# Side-chain swaps in a minibinder against a VRR-NUC domain protein

The target was a VRR-NUC domain-containing protein from Pseudomonadota.

Target sequence: MIEAAVEQHLVDRVKEVGGEVRKLSWPGRRGAPDRAVMLRQWGVILVELKRPGGKPEPHQVREHDRLRALGVPVEVLTTKQDVDDFIERRTA

Starting binder sequence: QSGKRKILRVAGHEIVIENYTENPDAEARIELTDEDGETLEMDLPYGEAISLAKRVAEAHDGKRVPIRIRVLNQ

The predicted pose of the binder on its target:
Amino acid sequence: MIEAAVEQHLVDRVKEVGGEVRKLSWPGRRGAPDRAVMLRQWGVILVELKRPGGKPEPHQVREHDRLRALGVPVEVLTTKQDVDDFIERRTA
Amino acid sequence: QSGKRKILRVAGHEIVIENYTENPDAEARIELTDEDGETLEMDLPYGEAISLAKRVAEAHDGKRVPIRIRVLNQ
């Protein structure tokens, strides 16, 4: 599965920089991101993984917007390159 | 002891910690309340919940609702 490969790449890259990836469960709430990425210099960034060319569904966008409005960072990543870019932005 | 309550003050906000612990790896539930009064909850390691709460407190402008963290079973 392409999503599984991107997820494994995320886990590997985050581990390399001393961070952790946690799978999230949100009982009774739809649309919340399903991963937390924890990085020493940045804390928690919530991540939604999608297939290349994929976009969050409307209910996911609403939840992402609520989180961002509270100051919680949310990223949507679709490729291994997105993961590499995400790590570069937060470890430079 | 389990059940202790602590309050941290960050950037003019209160972070209310229920069942306080010194173990950053303990499981914790963080509650964030938006301007409409709706809550968002997620379970994180306690140390990360604290860090996220501080980031949220520093990002907020204006009115304040306490950010709540409850340490779950260890």

All structures and binding changes described here were predicted by computer, and none was measured in the laboratory.

## P45D

The swap P45D, in the binder's fourth strand, sharply reduced predicted binding relative to the starting design. Pro45 had rested against the target's Arg22 and Met38, and the variant could not be placed reliably on the target. Although aspartate can pair with arginine, a charge beside the nonpolar methionine was probably a poor substitute for the proline ring.

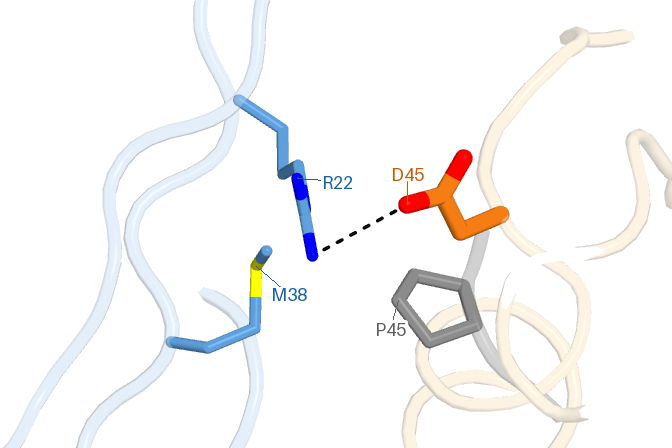
P45D, with the old side chain in gray, the new one in orange, and target residues Arg22 and Met38 in blue. In every panel, a dashed line is a polar contact in that particular model; the text follows the consensus of the predictions, so the two can differ.

## E38Y and M42I

Made together in strand 4, E38Y and M42I greatly reduced predicted binding. The binder's Glu38 had only grazed target Arg66, whereas its Met42 had packed against target Trp26 and Leu46. No dependable model of the complex emerged, and this variant alone could not show which swap was responsible.

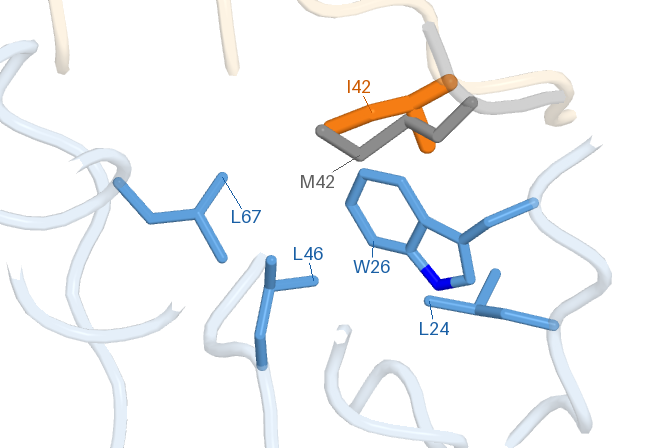
M42I with target residues Leu24, Trp26, Leu46 and Leu67.

## L32S

Predicted binding was reduced by L32S in strand 3. The binder's Leu32 had lain against target Leu70, and with serine the binding mode became uncertain. A small polar side chain presumably could not cover that hydrophobic spot on the target helix.

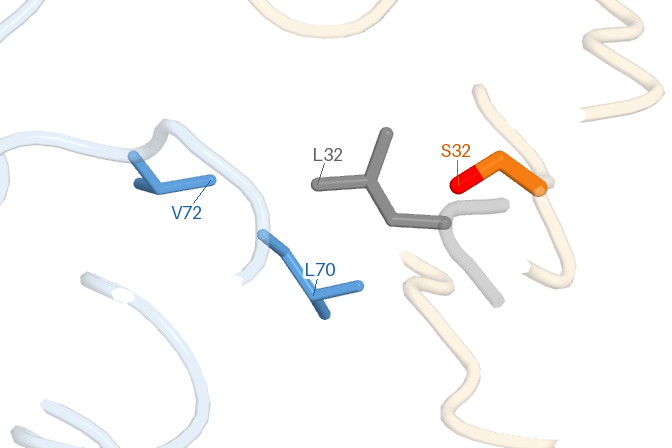
L32S beside the target's Leu70 and Val72.

## R55W

In the binder's helix, R55W left predicted binding much reduced. Arg55 had formed a hydrogen bond to the backbone of target Trp42. A rigid indole may have been unable to match arginine's reach or fit the same space, although the variant's placement was too uncertain to tell.

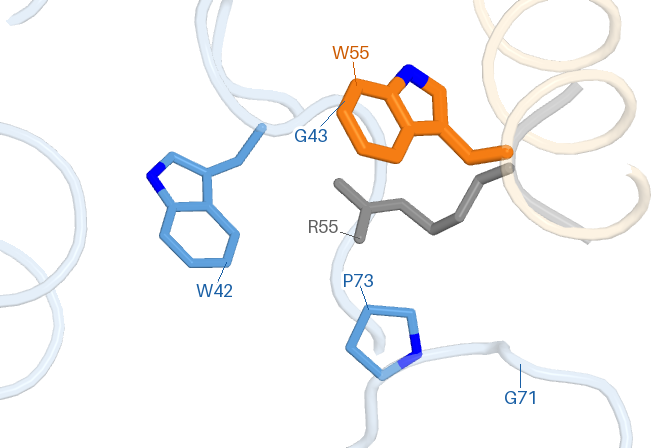
The R55W variant laid onto the earlier design's pose, with target residues Trp42, Gly43, Gly71 and Pro73.

## S51R

The helix swap S51R improved predicted binding, and this variant replaced the starting design as the current lead. Ser51 had made no lasting contact with the target. Arg51 hydrogen-bonded to the backbone of target Leu39 and Arg40 and lay against target Gly43. The longer side chain apparently crossed a gap that serine could not, bringing its hydrogen-bond donors within reach of main-chain carbonyls.

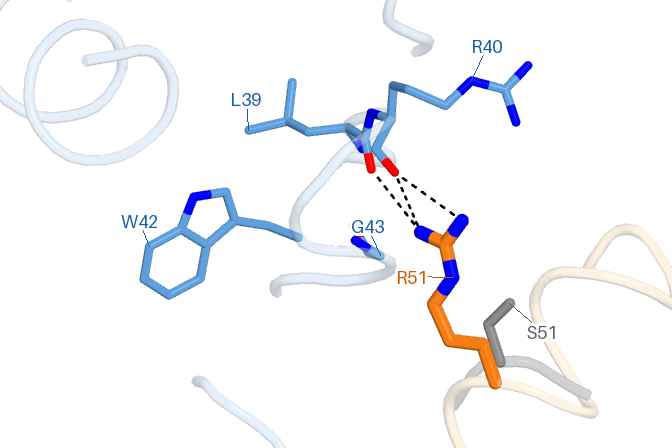
S51R with target residues Leu39, Arg40, Trp42 and Gly43.

## T39E and L44W

Adding T39E and L44W to the current lead reduced predicted binding severely. In binder strand 4, Thr39 had made a backbone hydrogen bond to target Arg29, and Leu44 had lightly touched target Arg22, Ala36, Met38 and Val44. The variant had no well-defined position on the target. Tryptophan may have been too bulky, but its effect could not be separated from that of the new charge.

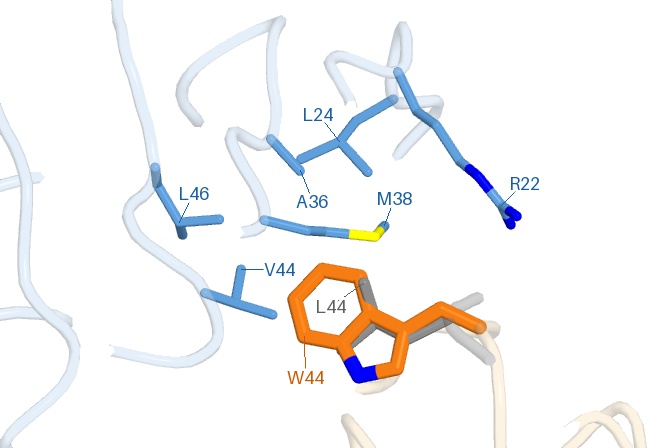
L44W among target residues Arg22, Leu24, Ala36, Met38, Val44 and Leu46.

## L44M

The single swap L44M reduced predicted binding. Methionine kept the leucine's light contacts with target Arg22, Met38 and Val44 but no longer reached target Ala36. Elsewhere, binder Arg55 gained packing against target Trp42. These small shifts did not clearly explain the loss, though leucine's branched, less flexible shape may have fitted the target's sheet better.

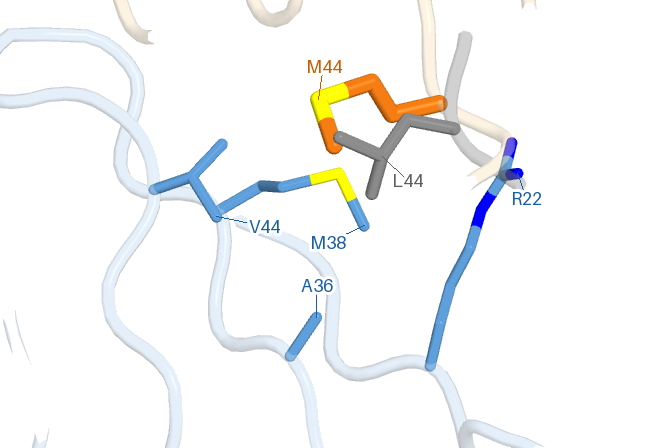
L44M with target residues Arg22, Ala36, Met38 and Val44.

## P45Q and H60L

With P45Q and H60L combined, predicted binding was heavily reduced. Binder Pro45 had packed against target Arg22 and Met38, while His60 in the binder's helix had only brushed target Ala69 and Leu70. The new complex was too uncertain to interpret. Given the result of P45D, loss of the proline was a plausible cause, but H60L could also have contributed.

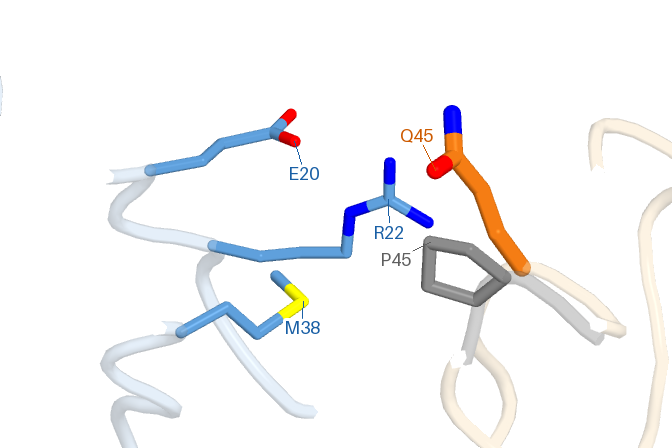
P45Q near the target's Glu20, Arg22 and Met38.

## E38Q

Predicted binding was essentially unchanged by E38Q, which was not kept. In the current lead, Glu38 had formed a salt bridge with target Arg29, a residue the neutral glutamine only skimmed. Binder Asp34 picked up a salt bridge to that arginine, while binder Leu40 lost its packing against target Arg66. A neighboring carboxylate thus seemed able to stand in for the missing one.

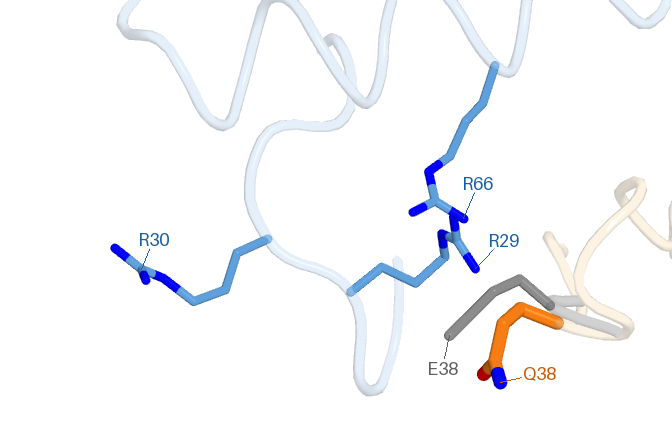
E38Q with target residues Arg29, Arg30 and Arg66.

## L40F

L40F, in strand 4, improved predicted binding and joined S51R in the current lead. Leu40 had packed against target Arg29, Arg66 and Leu67. Phenylalanine retained those partners and also reached target Trp26 and Leu70. Its broad ring probably filled more of the space between the target's loop and helix, where hydrophobic residues and the aliphatic stems of arginines offered nonpolar surface.

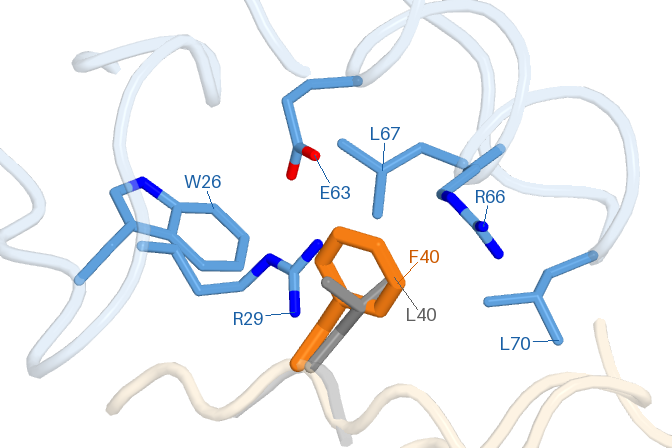
L40F among target residues Trp26, Arg29, Glu63, Arg66, Leu67 and Leu70.

## E58T

The helix swap E58T left predicted binding about the same and was set aside. Neither glutamate nor threonine made steady contact with the target, consistent with a position outside the interface.

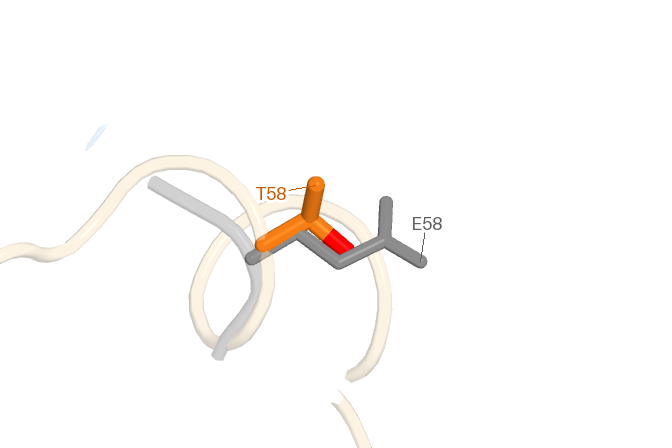
E58T, with no target residue close enough to be drawn.

## E38Y

On its own, E38Y made no appreciable difference to predicted binding, and the current lead kept its glutamate. The salt bridge to target Arg29 gave way to tyrosine packing against target Arg66, apparently an even trade. This cast suspicion on M42I in the earlier double swap, although the binder had since acquired S51R and L40F, so the comparison was inexact.

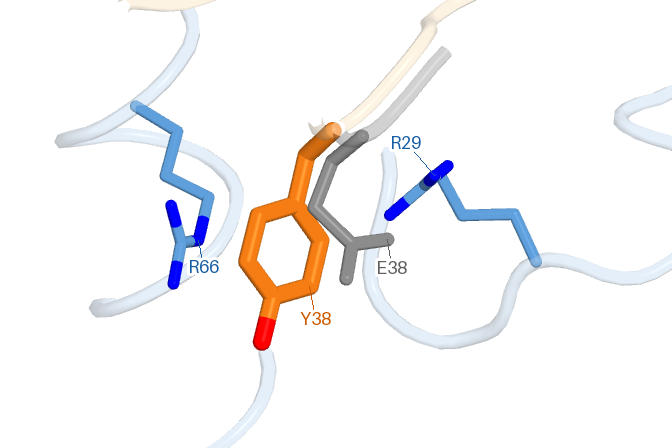
E38Y with the target's Arg29 and Arg66.

## L32K

A large reduction in predicted binding followed L32K. Binder Leu32 had covered target Leu70, and no convincing bound arrangement was found with lysine. Since both a short polar residue and a long charged one had fared worse than leucine, the position appeared to need hydrophobic character, for which length was no substitute.

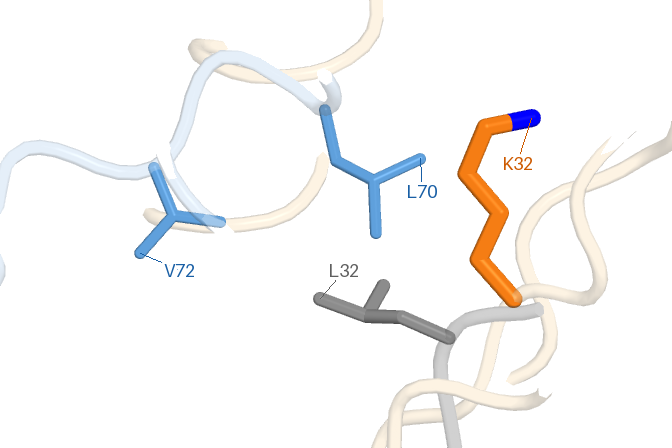
L32K beside target residues Leu70 and Val72.

## T33N and F40Q

The variant carrying T33N and F40Q showed strongly reduced predicted binding. At binder position 33, in strand 3, threonine and asparagine alike made only glancing contact with target Leu70. Binder Gln40 hydrogen-bonded to target Glu63 and still packed against target Leu67 and Leu70, but it lacked the ring's contacts with target Trp26, Arg29 and Arg66. The lost packing seemed the likelier cause, though neither swap was tested alone.

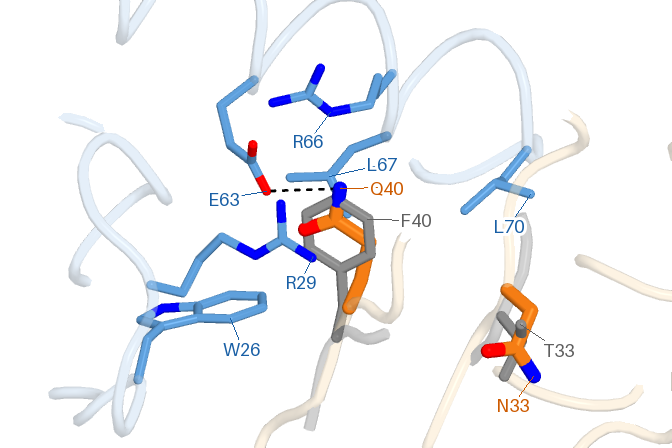
F40Q and T33N with target residues Trp26, Arg29, Glu63, Arg66, Leu67 and Leu70.

## E48F

Predicted binding improved with the helix swap E48F, which was carried forward. Glu48 had packed only against target Met38, whereas phenylalanine spread across the target's Met38, Leu39, Gly43 and Val44. An aromatic ring presumably suited this largely nonpolar patch better than a carboxylate, which is costly to withdraw from water. The gain came even though binder Arg55 lost its hydrogen bond to the backbone of target Trp42.

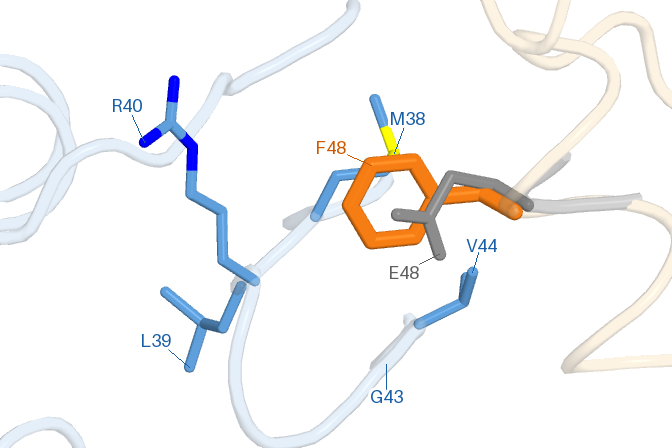
E48F with target residues Met38, Leu39, Arg40, Gly43 and Val44.

## E18D

After E18D, in strand 2, predicted binding was virtually unchanged, and the current lead stayed as it was. Neither acidic side chain engaged the target steadily. Elsewhere, binder His60 gained a hydrogen bond to the backbone of target Leu70, without evident benefit.

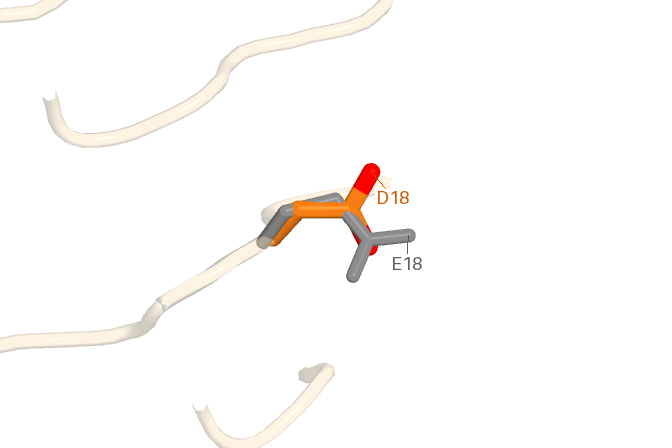
E18D, with no target residue near enough to appear.

## E18D and H60N

Pairing E18D with H60N improved predicted binding, and both swaps entered the current lead. Binder Asp18 again had no steady target contact. In the helix, His60 had scarcely touched target Leu70, whereas Asn60 hydrogen-bonded to that residue's backbone.

Because E18D alone had been neutral in the same background, the gain was best assigned to H60N. The compact amide may have offered better geometry than the imidazole ring. The mere presence of the hydrogen bond was not a full explanation, since histidine had made one in the preceding variant.

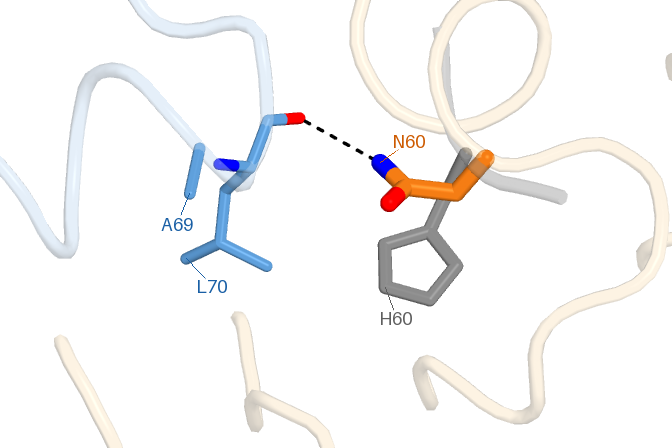
H60N beside the target's Ala69 and Leu70.

## M42V

M42V left predicted binding roughly unchanged and was not adopted. Binder Met42 had packed against target Trp26 and Leu46, and valine kept the tryptophan contact while exchanging target Leu46 for Leu24. Valine branches at the same carbon as isoleucine, so branching alone could not account for the earlier loss with E38Y and M42I. Isoleucine's extra bulk, the pairing of swaps or the different background might have mattered.

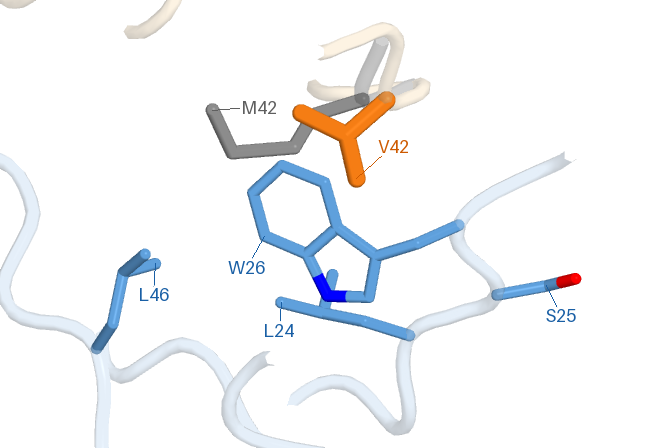
M42V with target residues Leu24, Ser25, Trp26 and Leu46.

## The design with E18D, L40F, E48F, S51R and H60N

The highest-ranked variant carried E18D, L40F, E48F, S51R and H60N. Its predicted binding was greatly improved over that of the starting design, and its interface was modelled with confidence.

Final binder sequence: QSGKRKILRVAGHEIVIDNYTENPDAEARIELTDEDGETFEMDLPYGFAIRLAKRVAEANDGKRVPIRIRVLNQ

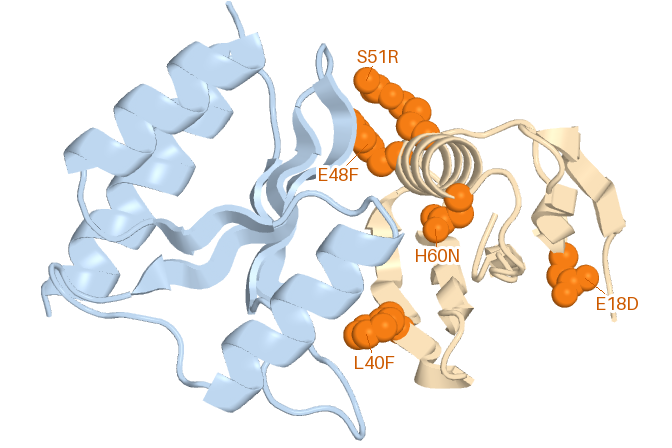
The whole final complex, with the target in pale blue, the binder in pale orange and the side chains that differ from the start as orange spheres.

## What the target wanted from a binder

The predictions favored hydrophobic coverage of two neighboring regions. Around the target's Trp26, Leu67 and Leu70, they preferred an aromatic ring at binder position 40 and leucine at 32, with either methionine or valine at 42. Around the target's Met38 and Val44, they preferred phenylalanine at binder position 48, leucine at 44 and proline at 45. Binder Leu52 and Val56 added packing against target Val72 and Leu70, respectively.

The favored polar swaps addressed the target's backbone, with a long arginine at binder position 51 reaching target Arg40 and a short asparagine at 60 reaching target Leu70. Binder Thr39 and Asp43 made backbone hydrogen bonds to target Arg29 and Arg22. Acidic binder residues also met the target's arginines, Glu27 pairing with Arg22, Asp34 and Asp36 with Arg66, and Glu38 with Arg29, although the last of these bridges was dispensable.

The predictions argued against polar or charged residues at binder position 32, aspartate at 45, methionine at 44 and tryptophan in place of Arg55. Glutamine at 40 or 45, isoleucine at 42 and tryptophan at 44 were also suspect, though each was seen only in a double swap. Overall, the predictions favored preserving the existing nonpolar contacts, extending them with phenylalanine at 40 and 48, and placing hydrogen-bond donors within reach of the target's main chain.